Researcher: One glutamate on the target's last helix meets binder lysines and an aromatic ring at once. The target is a bacterial SUF system NifU family Fe-S cluster assembly protein.

Target sequence: MELDNINSLYNDILIEHYQRPFNKKIIENYNIKQEGINPSCGDELELYLKINNQKVEDLSFQGKGCSVSIASASIMCYLISTLKEYNIKDIKDLIDNIIDYIKGKIEYENIFNENFRELKQEFQDLLALKDIYKIPVRLKCALLSWITLKEILEELT

Starting minibinder: NDLFDELSPIQRQTLLYALRLAAAGDDDVEIEIRFYREDGELIIEIFKRKPDYQFRRTIRNQQ

Modelled complex:
């Protein structure tokens, strides 16, 4: 019914990102490549970044693992790719909030403070990751891409 | 001075951060750093192992 329709919408977003992942490729002009590995389930992710002047000019991924890890990485690349004018310090702060959201610690609207207010409408694909934390094995899959990117940005800020 | 001058800004920041992390003495974090050249380009590779995740970073000598 209404709950089934909402779950269907979230499932459709996940399915789309899994079947037609955004930027699942190797960008040739990367200056940073980072592999992230979840040793408990064997999911593997490679991020390829072009960072210049404290901004993310391009971001792509390759990965092997469950559909949730692929879909989450696709969502991440899609959303972060819209932030080319943002400083990596601001992106890192946003990612910290997104990780807390995926963990179920904050609500969707609480991701966006005053610096990110305009992103609330554009970042709605994150709603597909709502309630993932209720299935602990899927939580690690969903977080892999975000934590891998956070590790890069934390070291640069 | 010769090696450090050759590093890109990103390579310098990453190396300094890795040294600070190692100096912090967190027993649960292991770091391995490797330098090598591909077609004359200086590459830094960092392997980091944490309880929940493992990371390997390759930083090219480009801005």
């Amino acid at each position: 019914m209404e709950l089934d329709n909402i779950n269907s919408l979230y499932n459709d977003i996940l399915i789309e990102h899994y079947q037609r992942p955004f930027n699942k490729k190797i960008i040739e002009n990367y200056n940073i490549k980072q592999e992230g590995i979840n040793p408990s389930c064997g999911d593997e992710l490679e991020l390829y970044l072009k960072i210049n002047n404290q901004k993310v000019e391009d971001l792509s991924f390759q990965g092997k693992g469950c559909s949730v890890s692929i879909a989450s990485a696709s969502i991440m690349c899609y959303l972060i790719s819209t932030l080319k004018e943002y400083n990596i310090k601001d992106i890192k702060d946003l990612i910290d909030n997104i990780i807390d959201y995926i963990k179920g610690k904050i609500e969707y609207e609480n991701i966006f403070n005053e610096n990110f207010r305009e992103l609330k409408q554009e970042f709605q694909d994150l709603l597909a990751l709502k309630d993932i934390y209720k299935i602990p094995v899927r939580l690690k899959c969903a977080l892999l891409s975000w934590i891998t990117l956070k590790e890069i940005l934390e070291e640069l800020t | 001075n010769d090696l450090f001058d050759e590093l890109s800004p990103i390579q310098r920041q990453t190396l300094l951060y890795a040294l600070r992390l190692a100096a912090a003495g967190d027993d649960d974090v292991e770091i391995e750093i490797r330098f090598y050249r591909e077609d004359g380009e200086l590459i830094i590779e960092i392997f980091k192992r944490k309880p929940d995740y493992q990371f390997r970073r390759t930083i090219r000598n480009q801005q």

Modeller: That is target E151, near a target strand that pairs with the binder's third strand. Every structure and binding verdict here is computed, not measured.

Researcher: Binder Y17 rests against target E155, and binder I59 grazes target N31 and I32. How do Y17S and I59L alter recognition?

Modeller: Predicted recognition is essentially unchanged. S17 still reaches E155 and L59 meets I32, so the ring seems dispensable.

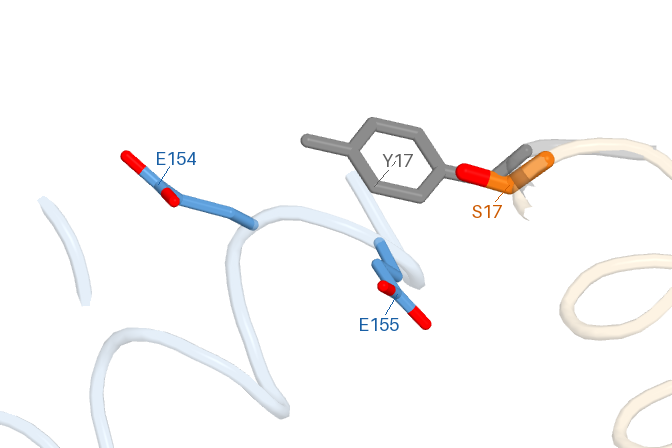
Y17S beside target E154 and E155, with the old side chain gray, the new orange and target residues blue. These views use one predicted model apiece and draw its polar contacts as dashes; the description keeps to bonds found in a majority of the models.

Researcher: Binder Q54 pairs backbones with target I37, while binder F55 lies against target Q34, G36, I147, T148 and E151. How do Q54Y and F55L change affinity?

Modeller: They probably lower it, with no reliable placement predicted. Leucine may underfill the space between strand and helix, though either swap could be responsible.

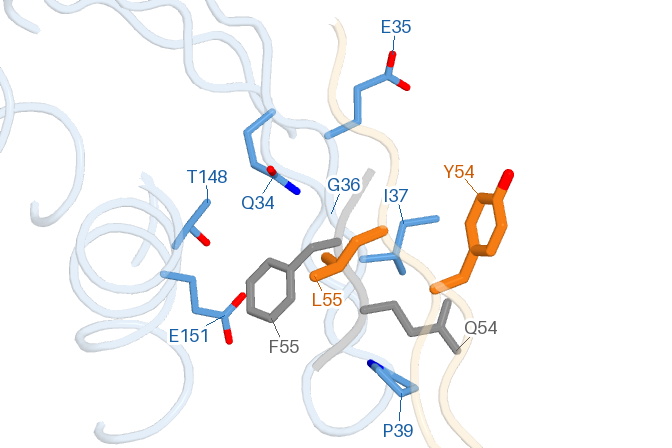
Q54Y and F55L near target I37, T148 and E151.

Researcher: Binder Q63 hydrogen-bonds through its backbone to target K50. Tell me if Q63E compromises binding.

Modeller: No, predicted binding is intact. The bond survives, presumably because it needs no particular side chain.

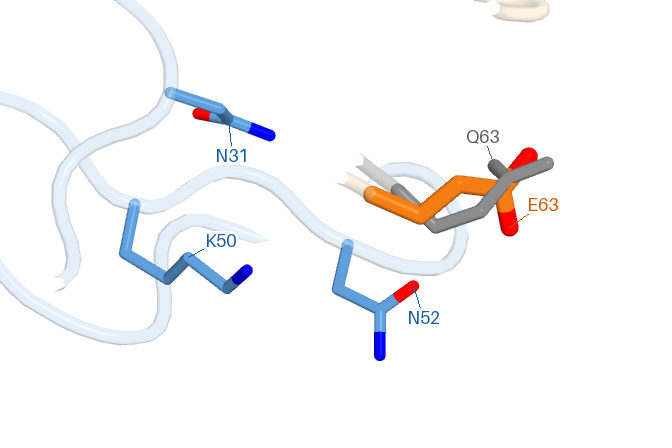
Q63E near target N31, K50 and N52.

Researcher: Binder Q13 touches target L156 and bonds to its backbone. Would binding be better or worse after Q13L with Q63S?

Modeller: Neither, it is predicted to be similar. L13 only brushes target E155 and L156, and S63 releases target K50, suggesting neither bond matters much.

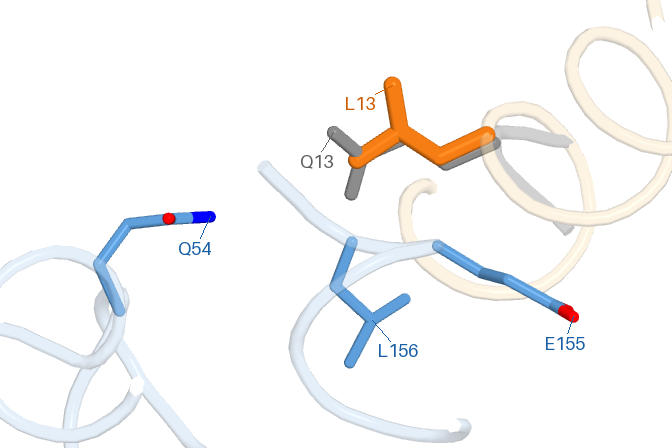
Q13L near target Q54, E155 and L156.

Researcher: Binder R56 touches and pairs backbones with target E35. Would you expect R56Y, with F55L beside the target helix, to help engagement?

Modeller: No, the pair is expected to hinder it. No convincing complex emerges, and losing the F55 ring is again a suspect.

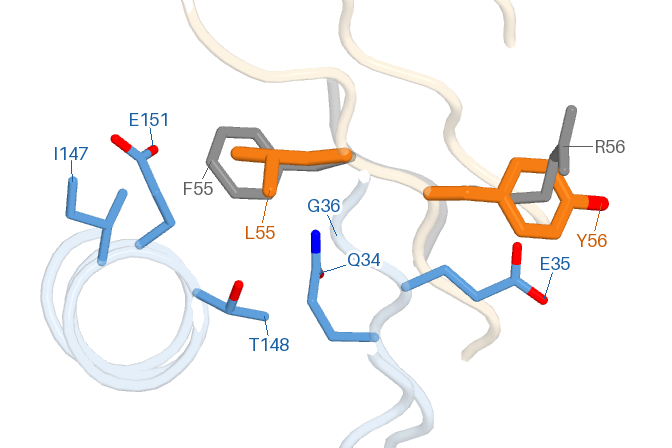
F55L and R56Y near target E35, I147 and E151.

Researcher: Binder K48 forms salt bridges with target E151 and E155. How does K48N alter recognition?

Modeller: Modelled recognition holds steady. N48 makes no lasting contact, but binder Y53 gains a hydrogen bond to target T148, perhaps compensating.

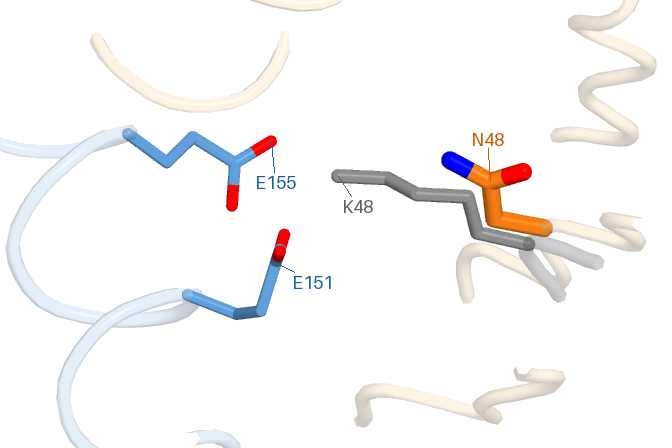
K48N near target E151 and E155.

Researcher: Binder I10, in the second helix, nestles against target I32 and I51. How does I10N change affinity?

Modeller: It raises predicted affinity, making this the running best. N10 merely skims target N31, while binder T14 gains a hydrogen bond to target E155. The helix may settle differently, but the local contacts don't explain the gain.

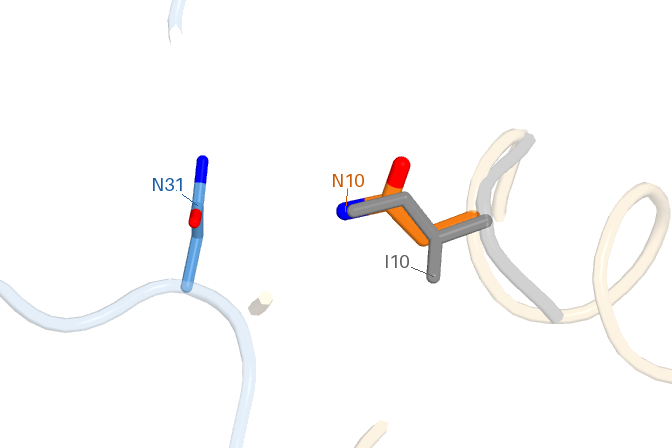
I10N near target N31, with the old binder laid onto the new pose.

Researcher: Binder loop residue D52 bridges to target K140, and binder F55 still meets the target helix. Tell me if D52F with F55L compromises binding.

Modeller: Yes, predicted binding suffers badly, with no dependable pose. Losing a charge pair and aromatic packing together may be too costly.

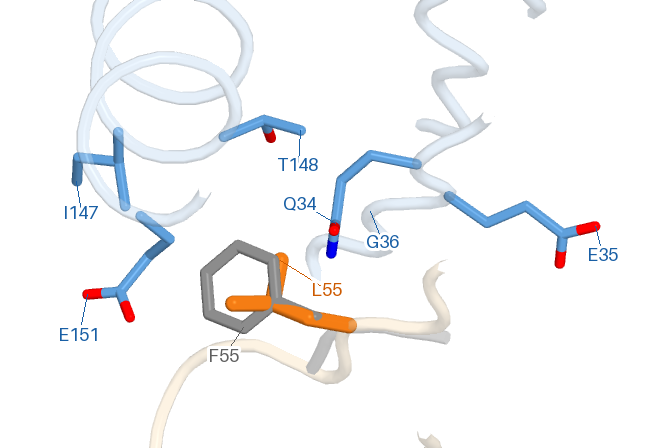
F55L near target G36, I147, T148 and E151.

Researcher: Binder T14 bonds to target E155, while binder loop residue D39 has no steady partner. Better or worse after T14I and D39N?

Modeller: Worse, the predictions say. I14 shifts to target L156 and cannot supply that hydrogen bond. Its bulk may fit poorly, though the swaps aren't separated.

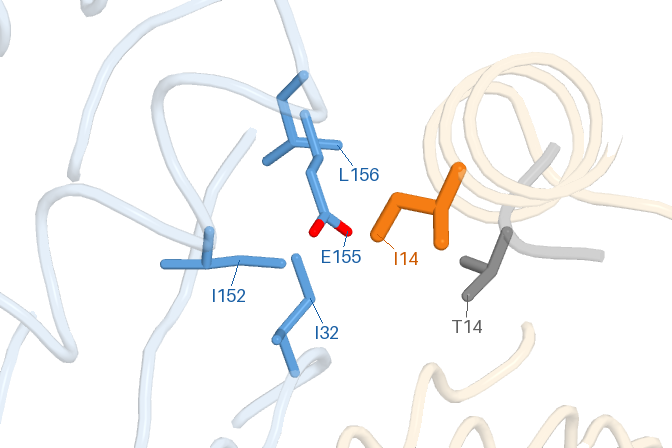
T14I near target I32, I152, E155 and L156.

Researcher: Binder R56 now bridges to target E35. Binder R57 bridges to target E155 and touches target I32 and Q34. Would R56F with R57Q help engagement?

Modeller: No, it should hinder it severely, and the modelled placement becomes uncertain. Removing both positive charges against this acidic surface is a plausible cause.

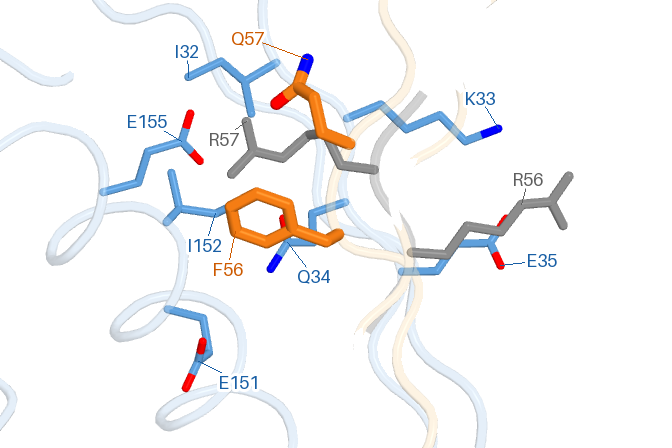
R56F and R57Q near target E35 and E155, with the variant laid onto the earlier pose.

Researcher: Back to binder T14, on target E155, and binder Q54, paired with target I37. How do T14A and Q54I alter recognition?

Modeller: Predicted recognition improves, and both join the running best. A14 hardly reaches E155, so threonine's bond was not essential. I54 keeps the backbone pairing and, being beta-branched, may steady the strand, but neither swap earns sole credit.

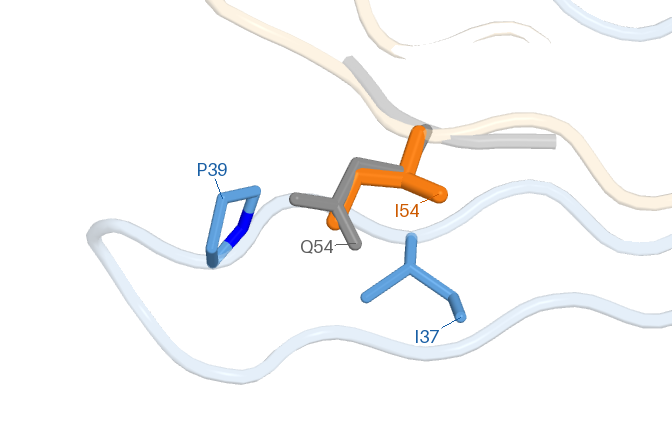
Q54I near target I37 and P39.

Researcher: Binder K48 bridges to target E151, which binder F55 also touches. How do K48A and F55Y change affinity?

Modeller: They leave predicted affinity about level. The binder shifts, Y55 meets target Q34, and binder N10 reaches target I51 and L156, possibly offsetting lost contacts with target K140.

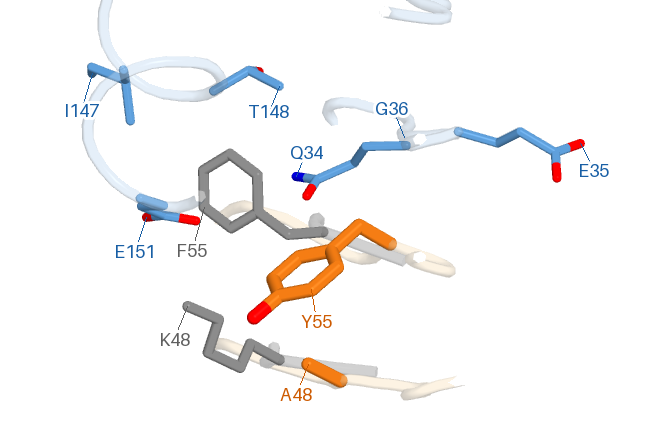
K48A and F55Y near target Q34, T148 and E151.

Researcher: Binder Y53 lies on target N38, L144 and I147 and bonds to target K140's backbone. Tell me if Y53F, with neighbouring F55A, compromises binding.

Modeller: Yes, computed binding weakens. In a shifted pose, F53 loses steady contact, A55 only grazes target Q34 and E35, and the bridges to target E151 and K140 disappear. The original rings probably seat this end together.

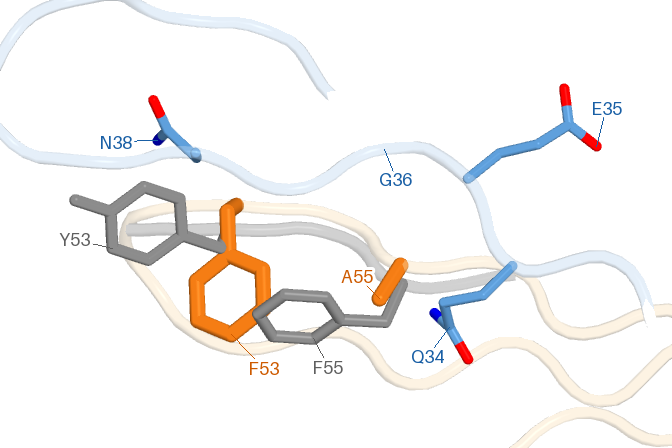
Y53F and F55A near target Q34 and N38, with the old binder laid onto the new pose.

Researcher: Binder K48 still bridges to target E151, and binder R57 meets target E155 and I32. Would binding be better or worse after K48I and R57A?

Modeller: Far better, as predicted, and this becomes the running best. I48 lightly touches both glutamates, A57's backbone bonds to target Q34, and binder N10 engages target I32, I51 and L156. Shedding long, flexible side chains may allow closer seating, though this round doesn't isolate either swap.

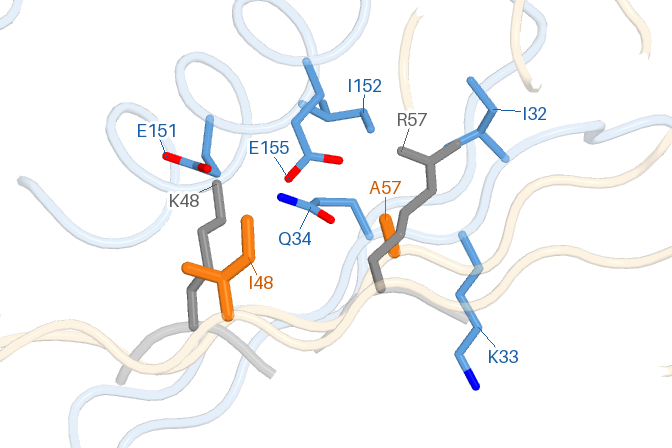
K48I and R57A near target Q34, E151 and E155.

Researcher: Binder loop residue N61 has no regular target partner. Would you expect N61S to help?

Modeller: No, modelled engagement seems unaffected. S61 stays unengaged too, which likely explains it.

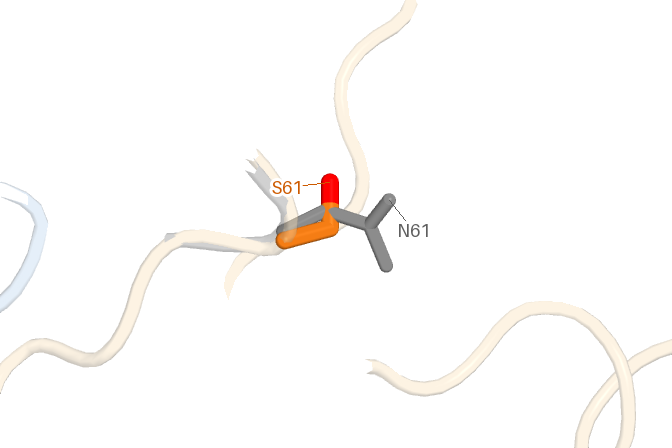
N61S, with no target residue close enough to draw.

Researcher: Binder F55 sits on target I147, T148 and E151, and binder I59 on target I32. How do F55Y and I59G alter recognition?

Modeller: Predicted recognition worsens sharply, leaving no trustworthy pose. Glycine removes packing and may loosen the strand. Tyrosine was tolerated earlier, but among different neighbours, so it could contribute.

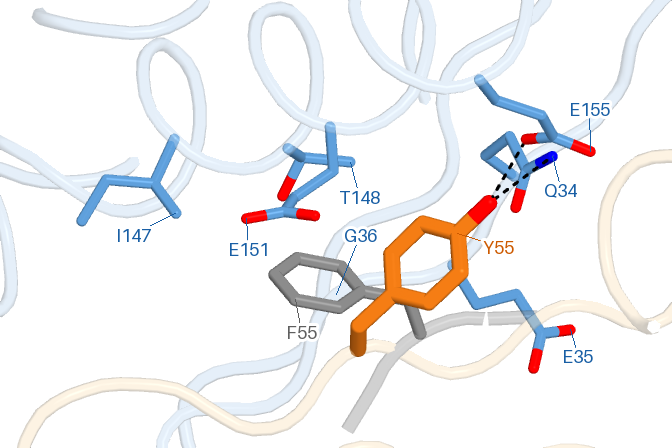
F55Y near target I147, T148 and E151.

Researcher: Binder Q13 touches target L156. Binder Y17 bonds to target E151 and leans on target E154 and E155. How do Q13R and Y17S change affinity?

Modeller: Little change is predicted. R13 touches target Q54 and L156, while S17 retains E155, so the ring's extra contacts appear optional.

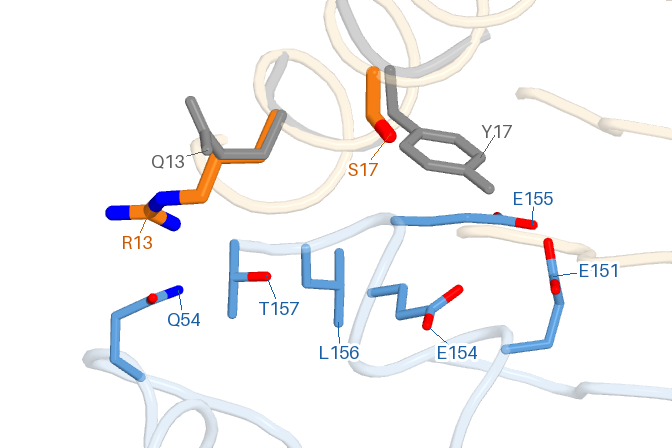
Q13R and Y17S near target Q54, E155 and L156.

Researcher: Binder Q62, in the tail, bonds to target Y30's backbone. Tell me if Q62R, with Q13R beside target L156, compromises binding.

Modeller: No, binding is expected to hold. R62 keeps that bond and adds a backbone bond to target N31, while R13 again reaches target Q54. These peripheral additions apparently contribute little.

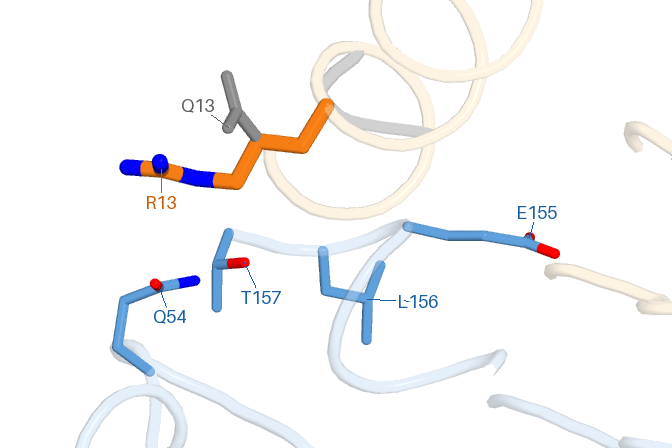
Q13R near target Q54, L156 and T157.

Researcher: Binder Y17 faces the target's helical glutamates, while binder I44, in the second strand, lacks a steady target contact. Better or worse after Y17S and I44L?

Modeller: Neither, predicted binding is similar. S17 bonds to target E155's backbone as binder A14 loses its own bond there, perhaps an even trade.

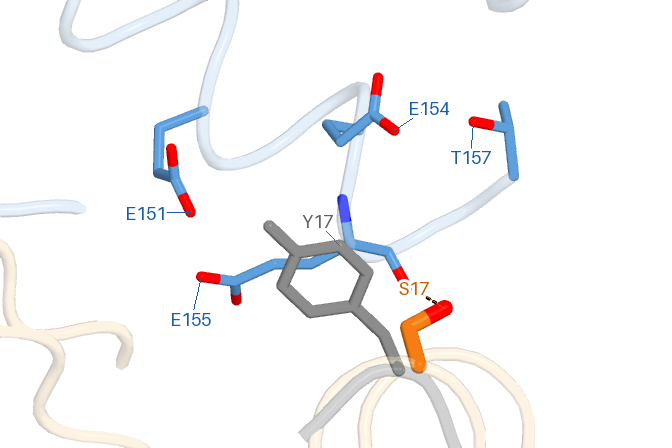
Y17S near target E151, E154 and E155.

Researcher: Which design comes out best overall?

Modeller: The one carrying I10N, T14A, K48I, Q54I and R57A, predicted to bind far better than the start: NDLFDELSPNQRQALLYALRLAAAGDDDVEIEIRFYREDGELIIEIFIRKPDYIFRATIRNQQ

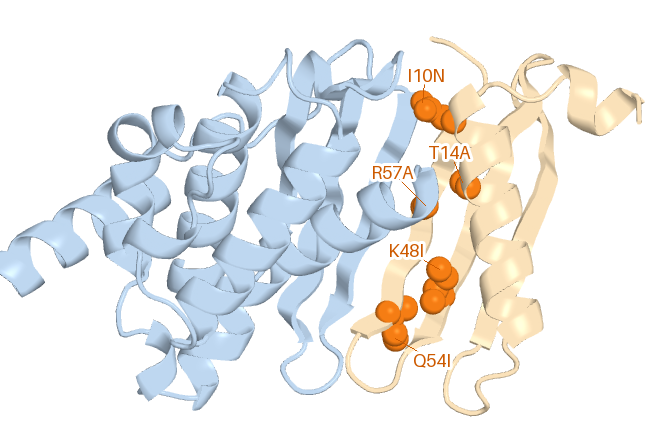
The final complex, with the target pale blue, the binder pale orange and side chains differing from the start as orange spheres.

Researcher: What does this target want from a binder?

Modeller: The predictions favor a strand whose backbone, at binder positions 54, 56, 58 and 60, pairs with target I37, E35, K33 and N31. Along it, they favor aromatic Y53 and F55 against the target helix, a strand-friendly I54, positive R56 beside target E35 and hydrophobic bulk at 59 against target I32.

Binder K50 keeps its bridge to target E151, but more bridges aren't automatically better: uncharged I48 with small A57 is preferred. On the binder helix, polar N10 and small A14 are favored, while positions 13 and 17 and the tail tolerate change. Judging from paired swaps, avoid leucine or alanine at 55, glycine at 59, isoleucine at 14, and losing R56 and R57 together.